Nanobody candidates against a bacterial DUF4440 domain-containing protein

An aspartate, the only acidic residue of the site, sat in a loop just beyond the end of a helix on the target, a bacterial DUF4440 domain-containing protein. A glycine-rich loop and a lysine on another helix lay nearby. The binder was a nanobody, altered one replacement at a time, and each candidate was compared with the running best. All structures and binding effects described here were computed, and none was measured.

Target sequence: MKYLLTIVMLSCLHVAVAQTKDEAAVGRAVESLRKAMIAADKAELSRLTAEKLSYGHSSGKVEDKAAFIQSLVSGQSDFVTIDLTDQTIAVTGGTAIVRHTLSAKSNDGGKPGTVHLHIMLAWSKEGGQWKLAGRQAVKIPQQ

Starting nanobody: EVQLVESGGGVVQPGGSLRLSCVASRITYRLTRVAWYRQTPGNQRDWLATIVDGGLTMYADSVKGRFTVSRDNAKNTVYLQMNSLRPEDTALYYCRDLDRRYWGQGTLVTVSS

Backbone model:
Amino acid sequence: MKYLLTIVMLSCLHVAVAQTKDEAAVGRAVESLRKAMIAADKAELSRLTAEKLSYGHSSGKVEDKAAFIQSLVSGQSDFVTIDLTDQTIAVTGGTAIVRHTLSAKSNDGGKPGTVHLHIMLAWSKEGGQWKLAGRQAVKIPQQ
Amino acid sequence: EVQLVESGGGVVQPGGSLRLSCVASRITYRLTRVAWYRQTPGNQRDWLATIVDGGLTMYADSVKGRFTVSRDNAKNTVYLQMNSLRPEDTALYYCRDLDRRYWGQGTLVTVSS
């Protein structure tokens, strides 16, 4: 009885530590993505995204991986700043759902602008690395 | 502060060619990701072409096949070769270092008979 309870408690602690490590890894991947989008860093954008990425804009436009990266690298999509707030990370096995509020200064195609969006990110663990599999942005409801 | 300086604009007839140059205002600033834009009166700036540090190029559909962006890293200079010019190419042309997001004054290209 005593040793069985000790084994069960140790197993629960190992599971909780593993979930915390995955949450931290997803959080680092989100920060790396934020930086890579500002910098339009092609290599980092490619490393952080799944081959079958589905990237949804608040306009309803959906880009694949190649179109997403080309849009940023060309300057047609251009984030000057990105601030992420109210972030939540939910890890279930090899899948993570991230939600946050995105506030950004943009300069798409040389046009200054601002955006305020609610974002959902879907991350998939591939070969021990978290890769962005899906993103959907929506406009924040009017206040 | 670094600014980009465009040159090579002028007046040319339809079907003609011009070569624009883009340099940095500071000799120590190395150009990295550079894009060309143009602006007509009453309109916003339109993206034309981008060249990255490693030489990869991207073009807007409206200029693909007529315009070529290139770089000479030894001279720290980016070029826009414009061929088969049309009256609708008349605009103020800007280069921009996309990492710093600064604009210059532009160089005027006028295509008229």

Residues are numbered sequentially along each chain, without an antibody numbering scheme.

Candidate 1. V52L lengthened a CDR2 valine that only grazed target V73. Predicted binding was essentially unchanged, and the starting design remained the running best. Leucine reached V73 just as lightly, while binder L56 lost its contact with target K42. The extra carbon apparently found little to do.

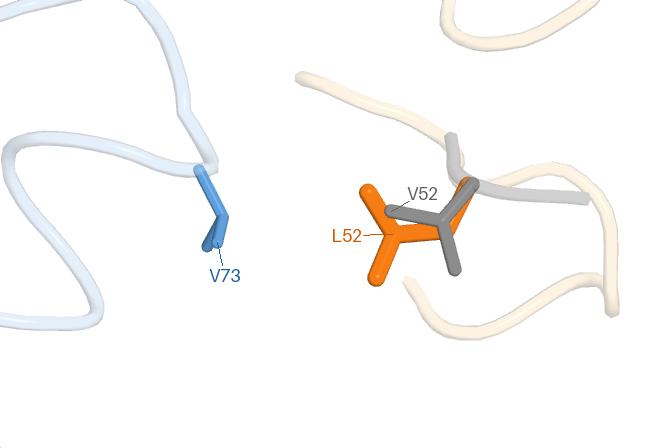
V52L beside target V73, with the old side chain in gray, the new one in orange and target residues in blue. Only one of the repeated predictions is pictured each time, with dashes for its possible hydrogen bonds; the text counts only contacts that most of the models share.

Candidate 2. R101L replaced a CDR3 arginine that formed a salt bridge with target D78, hydrogen-bonded to the backbone of F79 and lay against V80. This was predicted to weaken binding and was dropped. The complex could no longer be modelled with confidence. Leucine might suit V80, but it has no charge or side-chain donor to offer D78 and F79.

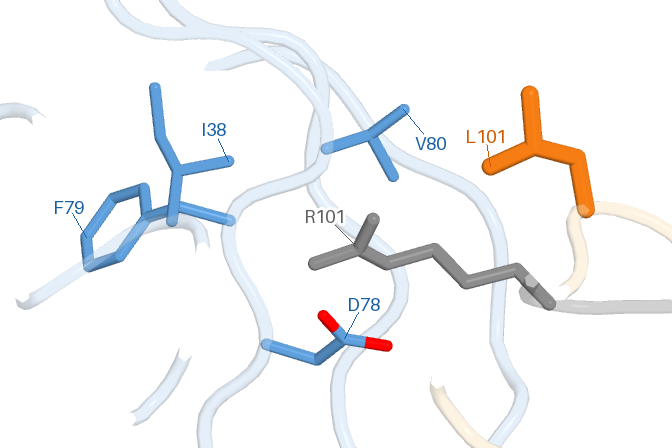
R101L laid onto the earlier design's pose, with target I38, D78, F79 and V80.

Candidate 3. In CDR1, R33P removed an arginine that donated a hydrogen bond to the backbone of target V73. The candidate was predicted to bind worse, had no reliable pose and was set aside. Carbonyls at the end of a helix lack their usual partners, and arginine can supply one. Proline cannot, and it may also have strained the binder's backbone.

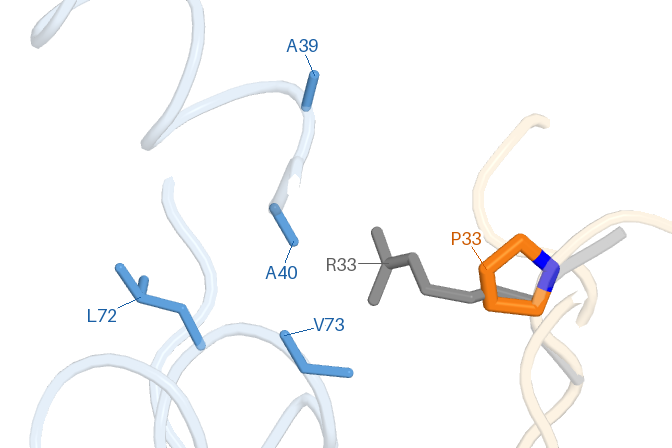
R33P laid onto the earlier design's pose, with target A39, A40, L72 and V73.

Candidate 4. L98N put an amide in place of the CDR3 leucine resting on target S74 and G75. Weaker binding was predicted, so leucine stayed. The candidate's position on the target was uncertain. Glycine leaves a flat stretch of backbone that a nonpolar side chain can cover, whereas asparagine probably paid to shed its water without finding a partner.

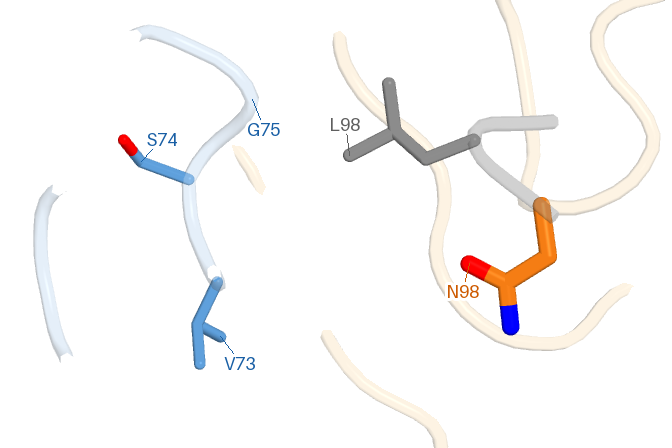
L98N laid onto the earlier design's pose, with target V73, S74 and G75.

Candidate 5. R33S exchanged the arginine bonded to the target V73 backbone for a small polar residue. It was predicted to weaken binding and was not kept. No dependable pose emerged. Serine can donate a hydrogen bond but was probably too short to make this one, and its result suggested that proline's rigidity was not the whole problem at this position.

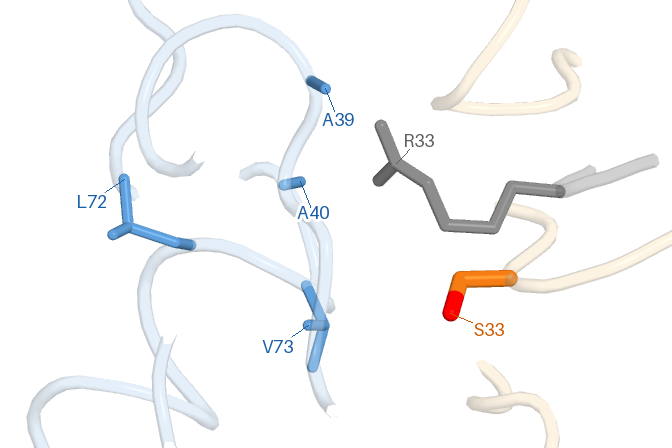
R33S near target A39, A40, L72 and V73.

Candidate 6. L56E placed a negative charge in CDR2, where leucine had leaned against target K42. This candidate was predicted to bind better and became the running best. E56 formed a salt bridge with K42. Leucine could offer the lysine only a nonpolar surface, so pairing with its charged tip was the likely source of the gain.

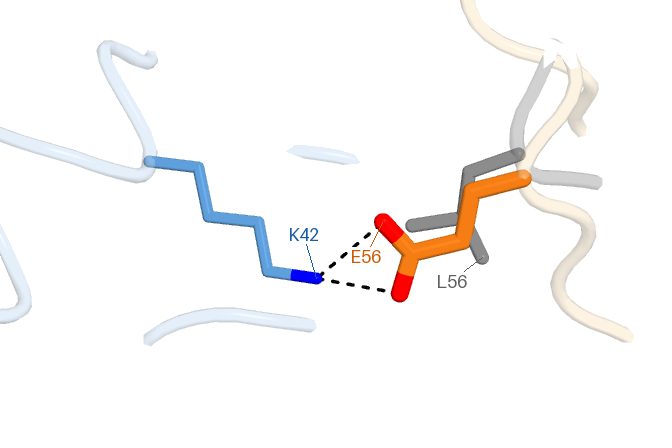
L56E next to target K42.

Candidate 7. T50L replaced a CDR2 threonine that both touched target S74 and hydrogen-bonded to its backbone. Binding was predicted to weaken sharply, and T50 was retained. The model gave no trustworthy arrangement of the two chains. Leucine lacks the hydroxyl and is bulkier, and either difference could have disrupted the close fit at the helix end.

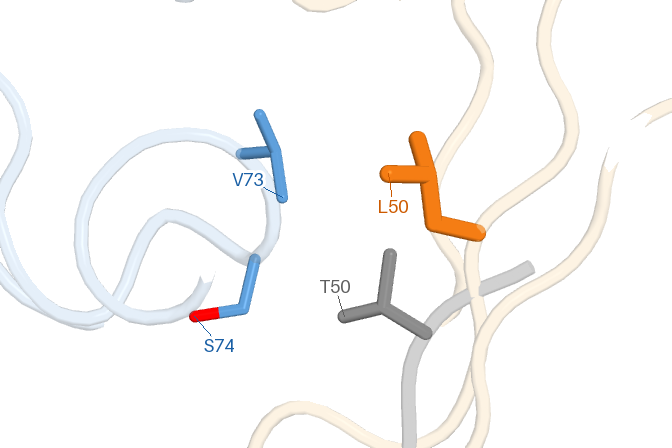
T50L near target V73 and S74.

Candidate 8. L98I swapped the leucine, which in the running best lay on target G75, for its isomer. The replacement was predicted to strengthen binding and was carried forward with E56. Isoleucine still covered G75. Binder R96 gained a hydrogen bond to the backbone of target N107 and binder R101 settled against N107, while framework Q44 stopped packing on target K111. Branching nearer the backbone may have seated CDR3 more favorably.

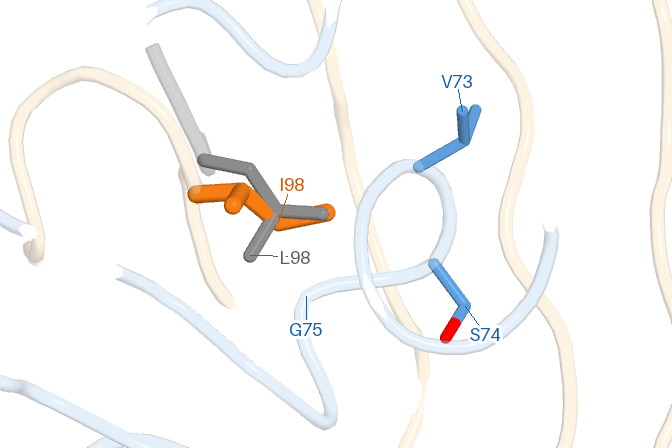
L98I with target V73, S74 and G75.

Candidate 9. T50L was tried with I98 now present, again removing the threonine that touched target S74 and bonded to its backbone. The candidate was predicted to bind far worse and was discarded. Its pose was once more unresolved, which suggested that the change in CDR3 had not relieved the need for a small hydroxyl-bearing residue here.

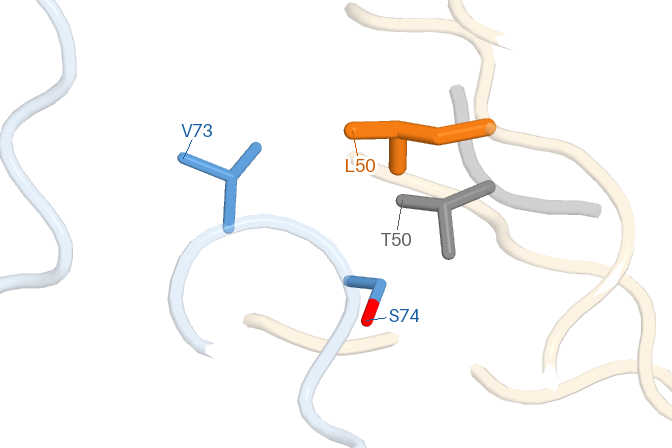
T50L in the design carrying I98, near target V73 and S74.

Candidate 10. V52L was revisited alongside E56 and I98, with the valine still at the fringe of target V73. It made no appreciable difference to predicted binding, and the running best stood. Leucine now packed on V73. Binder R33, which by this stage bonded to the backbones of target L72 and V73, switched to those of A39 and A40 and also lay against A40. The gains and losses seemed to cancel.

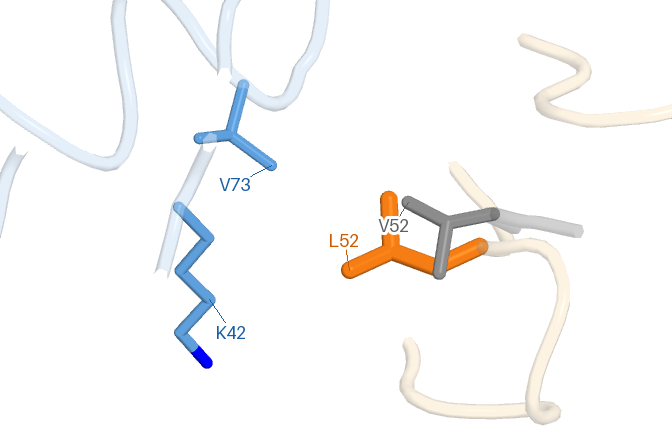
V52L with target K42 and V73.

Candidate 11. I98A trimmed the isoleucine covering target G75 to a methyl group. The prediction was for weaker binding, and I98 was kept. Alanine made no lasting contact with the target, and binder R96 lost its bond to the target N107 backbone. Nonpolar character alone was apparently insufficient without the bulk to reach G75.

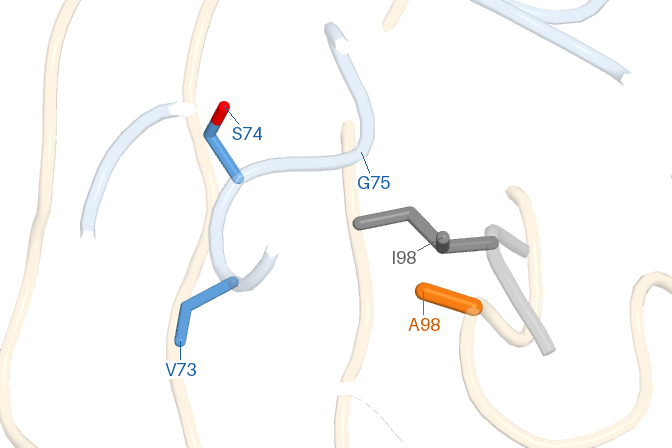
I98A near target V73, S74 and G75.

Candidate 12. I98T kept the branching of the isoleucine on target G75 but shortened it and added a hydroxyl. This was predicted to weaken binding greatly and was not adopted. The nanobody could not be placed with confidence. Since threonine fared worse than the smaller alanine, a polar group seemed to carry a cost beyond lost size.

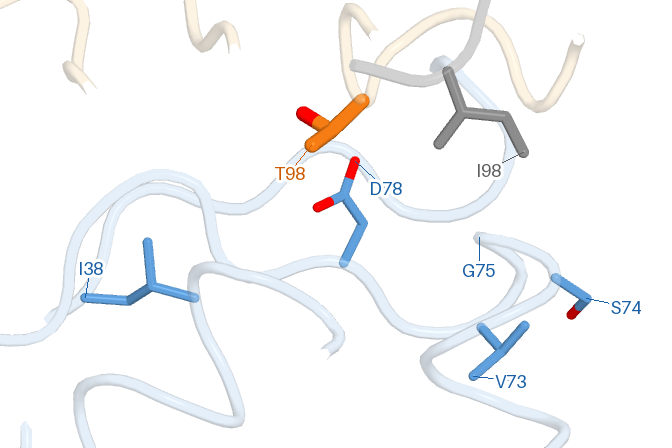
I98T with target I38, V73, S74, G75 and D78.

Candidate 13. R96T shortened a CDR3 arginine that formed a salt bridge with target D78, bonded to the N107 backbone and touched G110. The candidate was predicted to bind far better and became the running best. Threonine had no steady contact with the target, and the only gain was framework W103 packing on target G109. The contacts did not explain so large an effect. Possibly R96 had been crowded or costly to bury, and with binder R101 already paired to D78, its charge was dispensable.

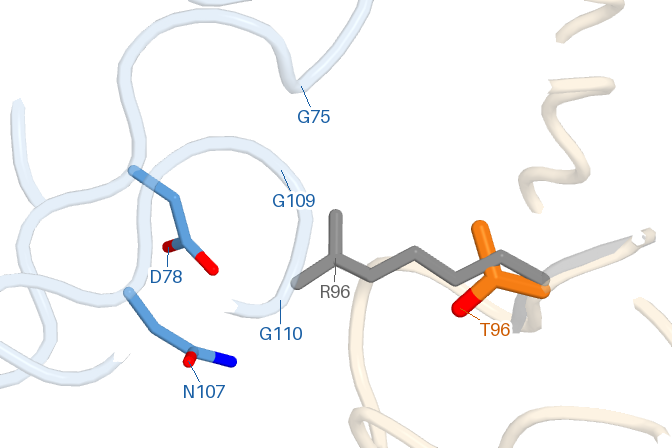
R96T with target G75, D78, N107, G109 and G110.

Candidate 14. I98N, made with T96 in place, substituted asparagine for the isoleucine over target G75. Much weaker binding was predicted, and the running best was unchanged. No convincing pose was found. As with the earlier asparagine and threonine, a polar side chain seemed ill suited to this patch.

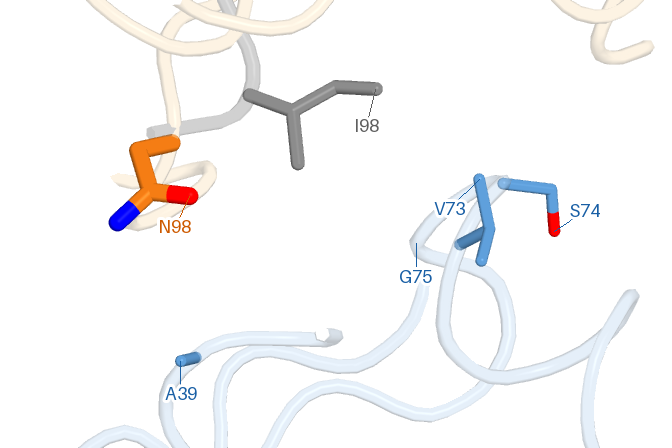
I98N near target A39, V73, S74 and G75.

Candidate 15. V52Y put an aromatic ring where valine brushed target V73. It was predicted to bind far worse and was left behind. Tyrosine only skimmed target K42 and V73. Binder T50 lost both its hydrogen bond and its packing with target S74, and binder R33 traded the target L72 backbone for that of A40. A shift of R33 had been tolerated with leucine at 52, so the likelier cause was the larger ring prying T50 away.

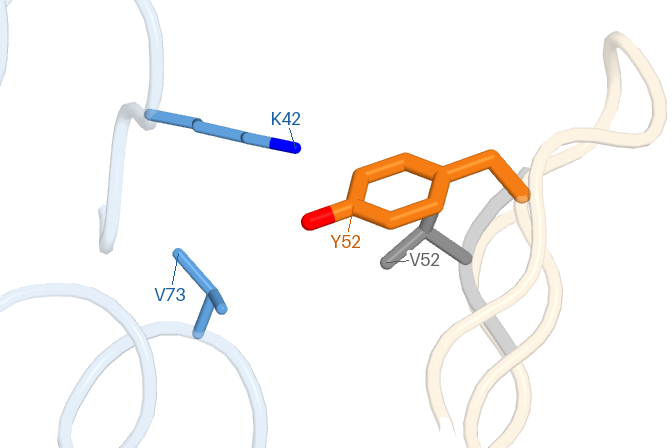
V52Y with target K42 and V73.

Candidate 16. R33I introduced a branched hydrocarbon in place of the arginine bonded to the backbones of target L72 and V73. The replacement was predicted to weaken binding severely, so R33 remained. The binding geometry became uncertain. Like proline and serine, isoleucine could not deliver a donor at arginine's distance, and nonpolar bulk appeared to be no substitute.

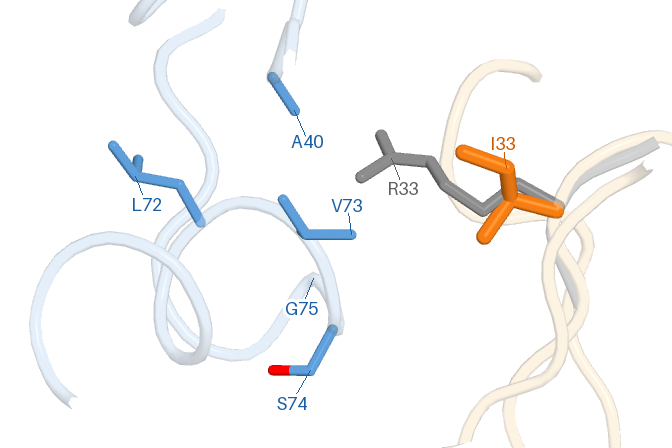
R33I laid onto the earlier design's pose, with target A40, L72, V73, S74 and G75.

Candidate 17. R101Y replaced the arginine that paired with target D78 and rested on V80 and N107. This candidate was predicted to bind much worse and was not taken forward. Tyrosine preserved the packing on V80 and N107, but the salt bridge disappeared and binder W103 lost contact with target G109. Together with the leucine result, this pointed to the charge as the essential feature, perhaps more so once R96 was gone.

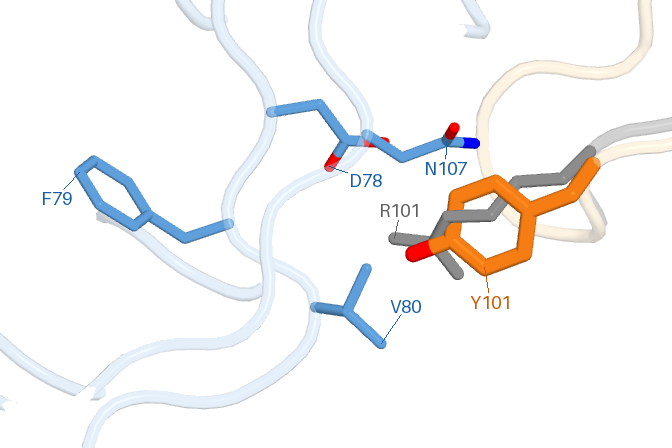
R101Y with target D78, F79, V80 and N107.

The best design overall was candidate 13, carrying L56E, L98I and R96T. It was predicted to bind far better than the starting nanobody, and its interface was modelled with confidence.

Final nanobody: EVQLVESGGGVVQPGGSLRLSCVASRITYRLTRVAWYRQTPGNQRDWLATIVDGGETMYADSVKGRFTVSRDNAKNTVYLQMNSLRPEDTALYYCTDIDRRYWGQGTLVTVSS

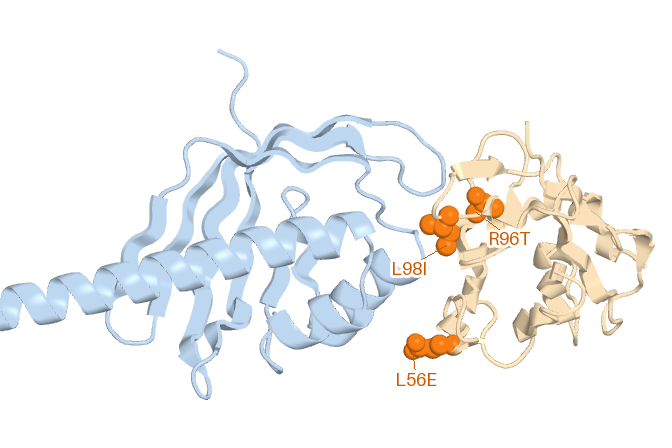
The whole final complex, with the target in pale blue, the binder in pale orange and the side chains that differ from the start as orange spheres.

The predictions favored a binder that gripped the target's helix end through its backbone. That called for the long donor R33 at target L72 and V73, the small hydroxyl-bearing T50 at S74, and a sizeable nonpolar residue at 98, preferably isoleucine, over G75. They also favored opposite charges for two flanking target residues, with binder E56 facing K42 and binder R101 facing D78. At 96, a short threonine was much preferred to a second arginine on D78. Binder W47 and M58 packed around target S74, and Y37 and W103 against the glycine-rich loop, although none of these was varied.

The predictions disfavored proline, serine or isoleucine at binder position 33, leucine at 50, polar or very small residues at 98, and uncharged residues at 101. Position 52 accepted valine or leucine but not the larger tyrosine.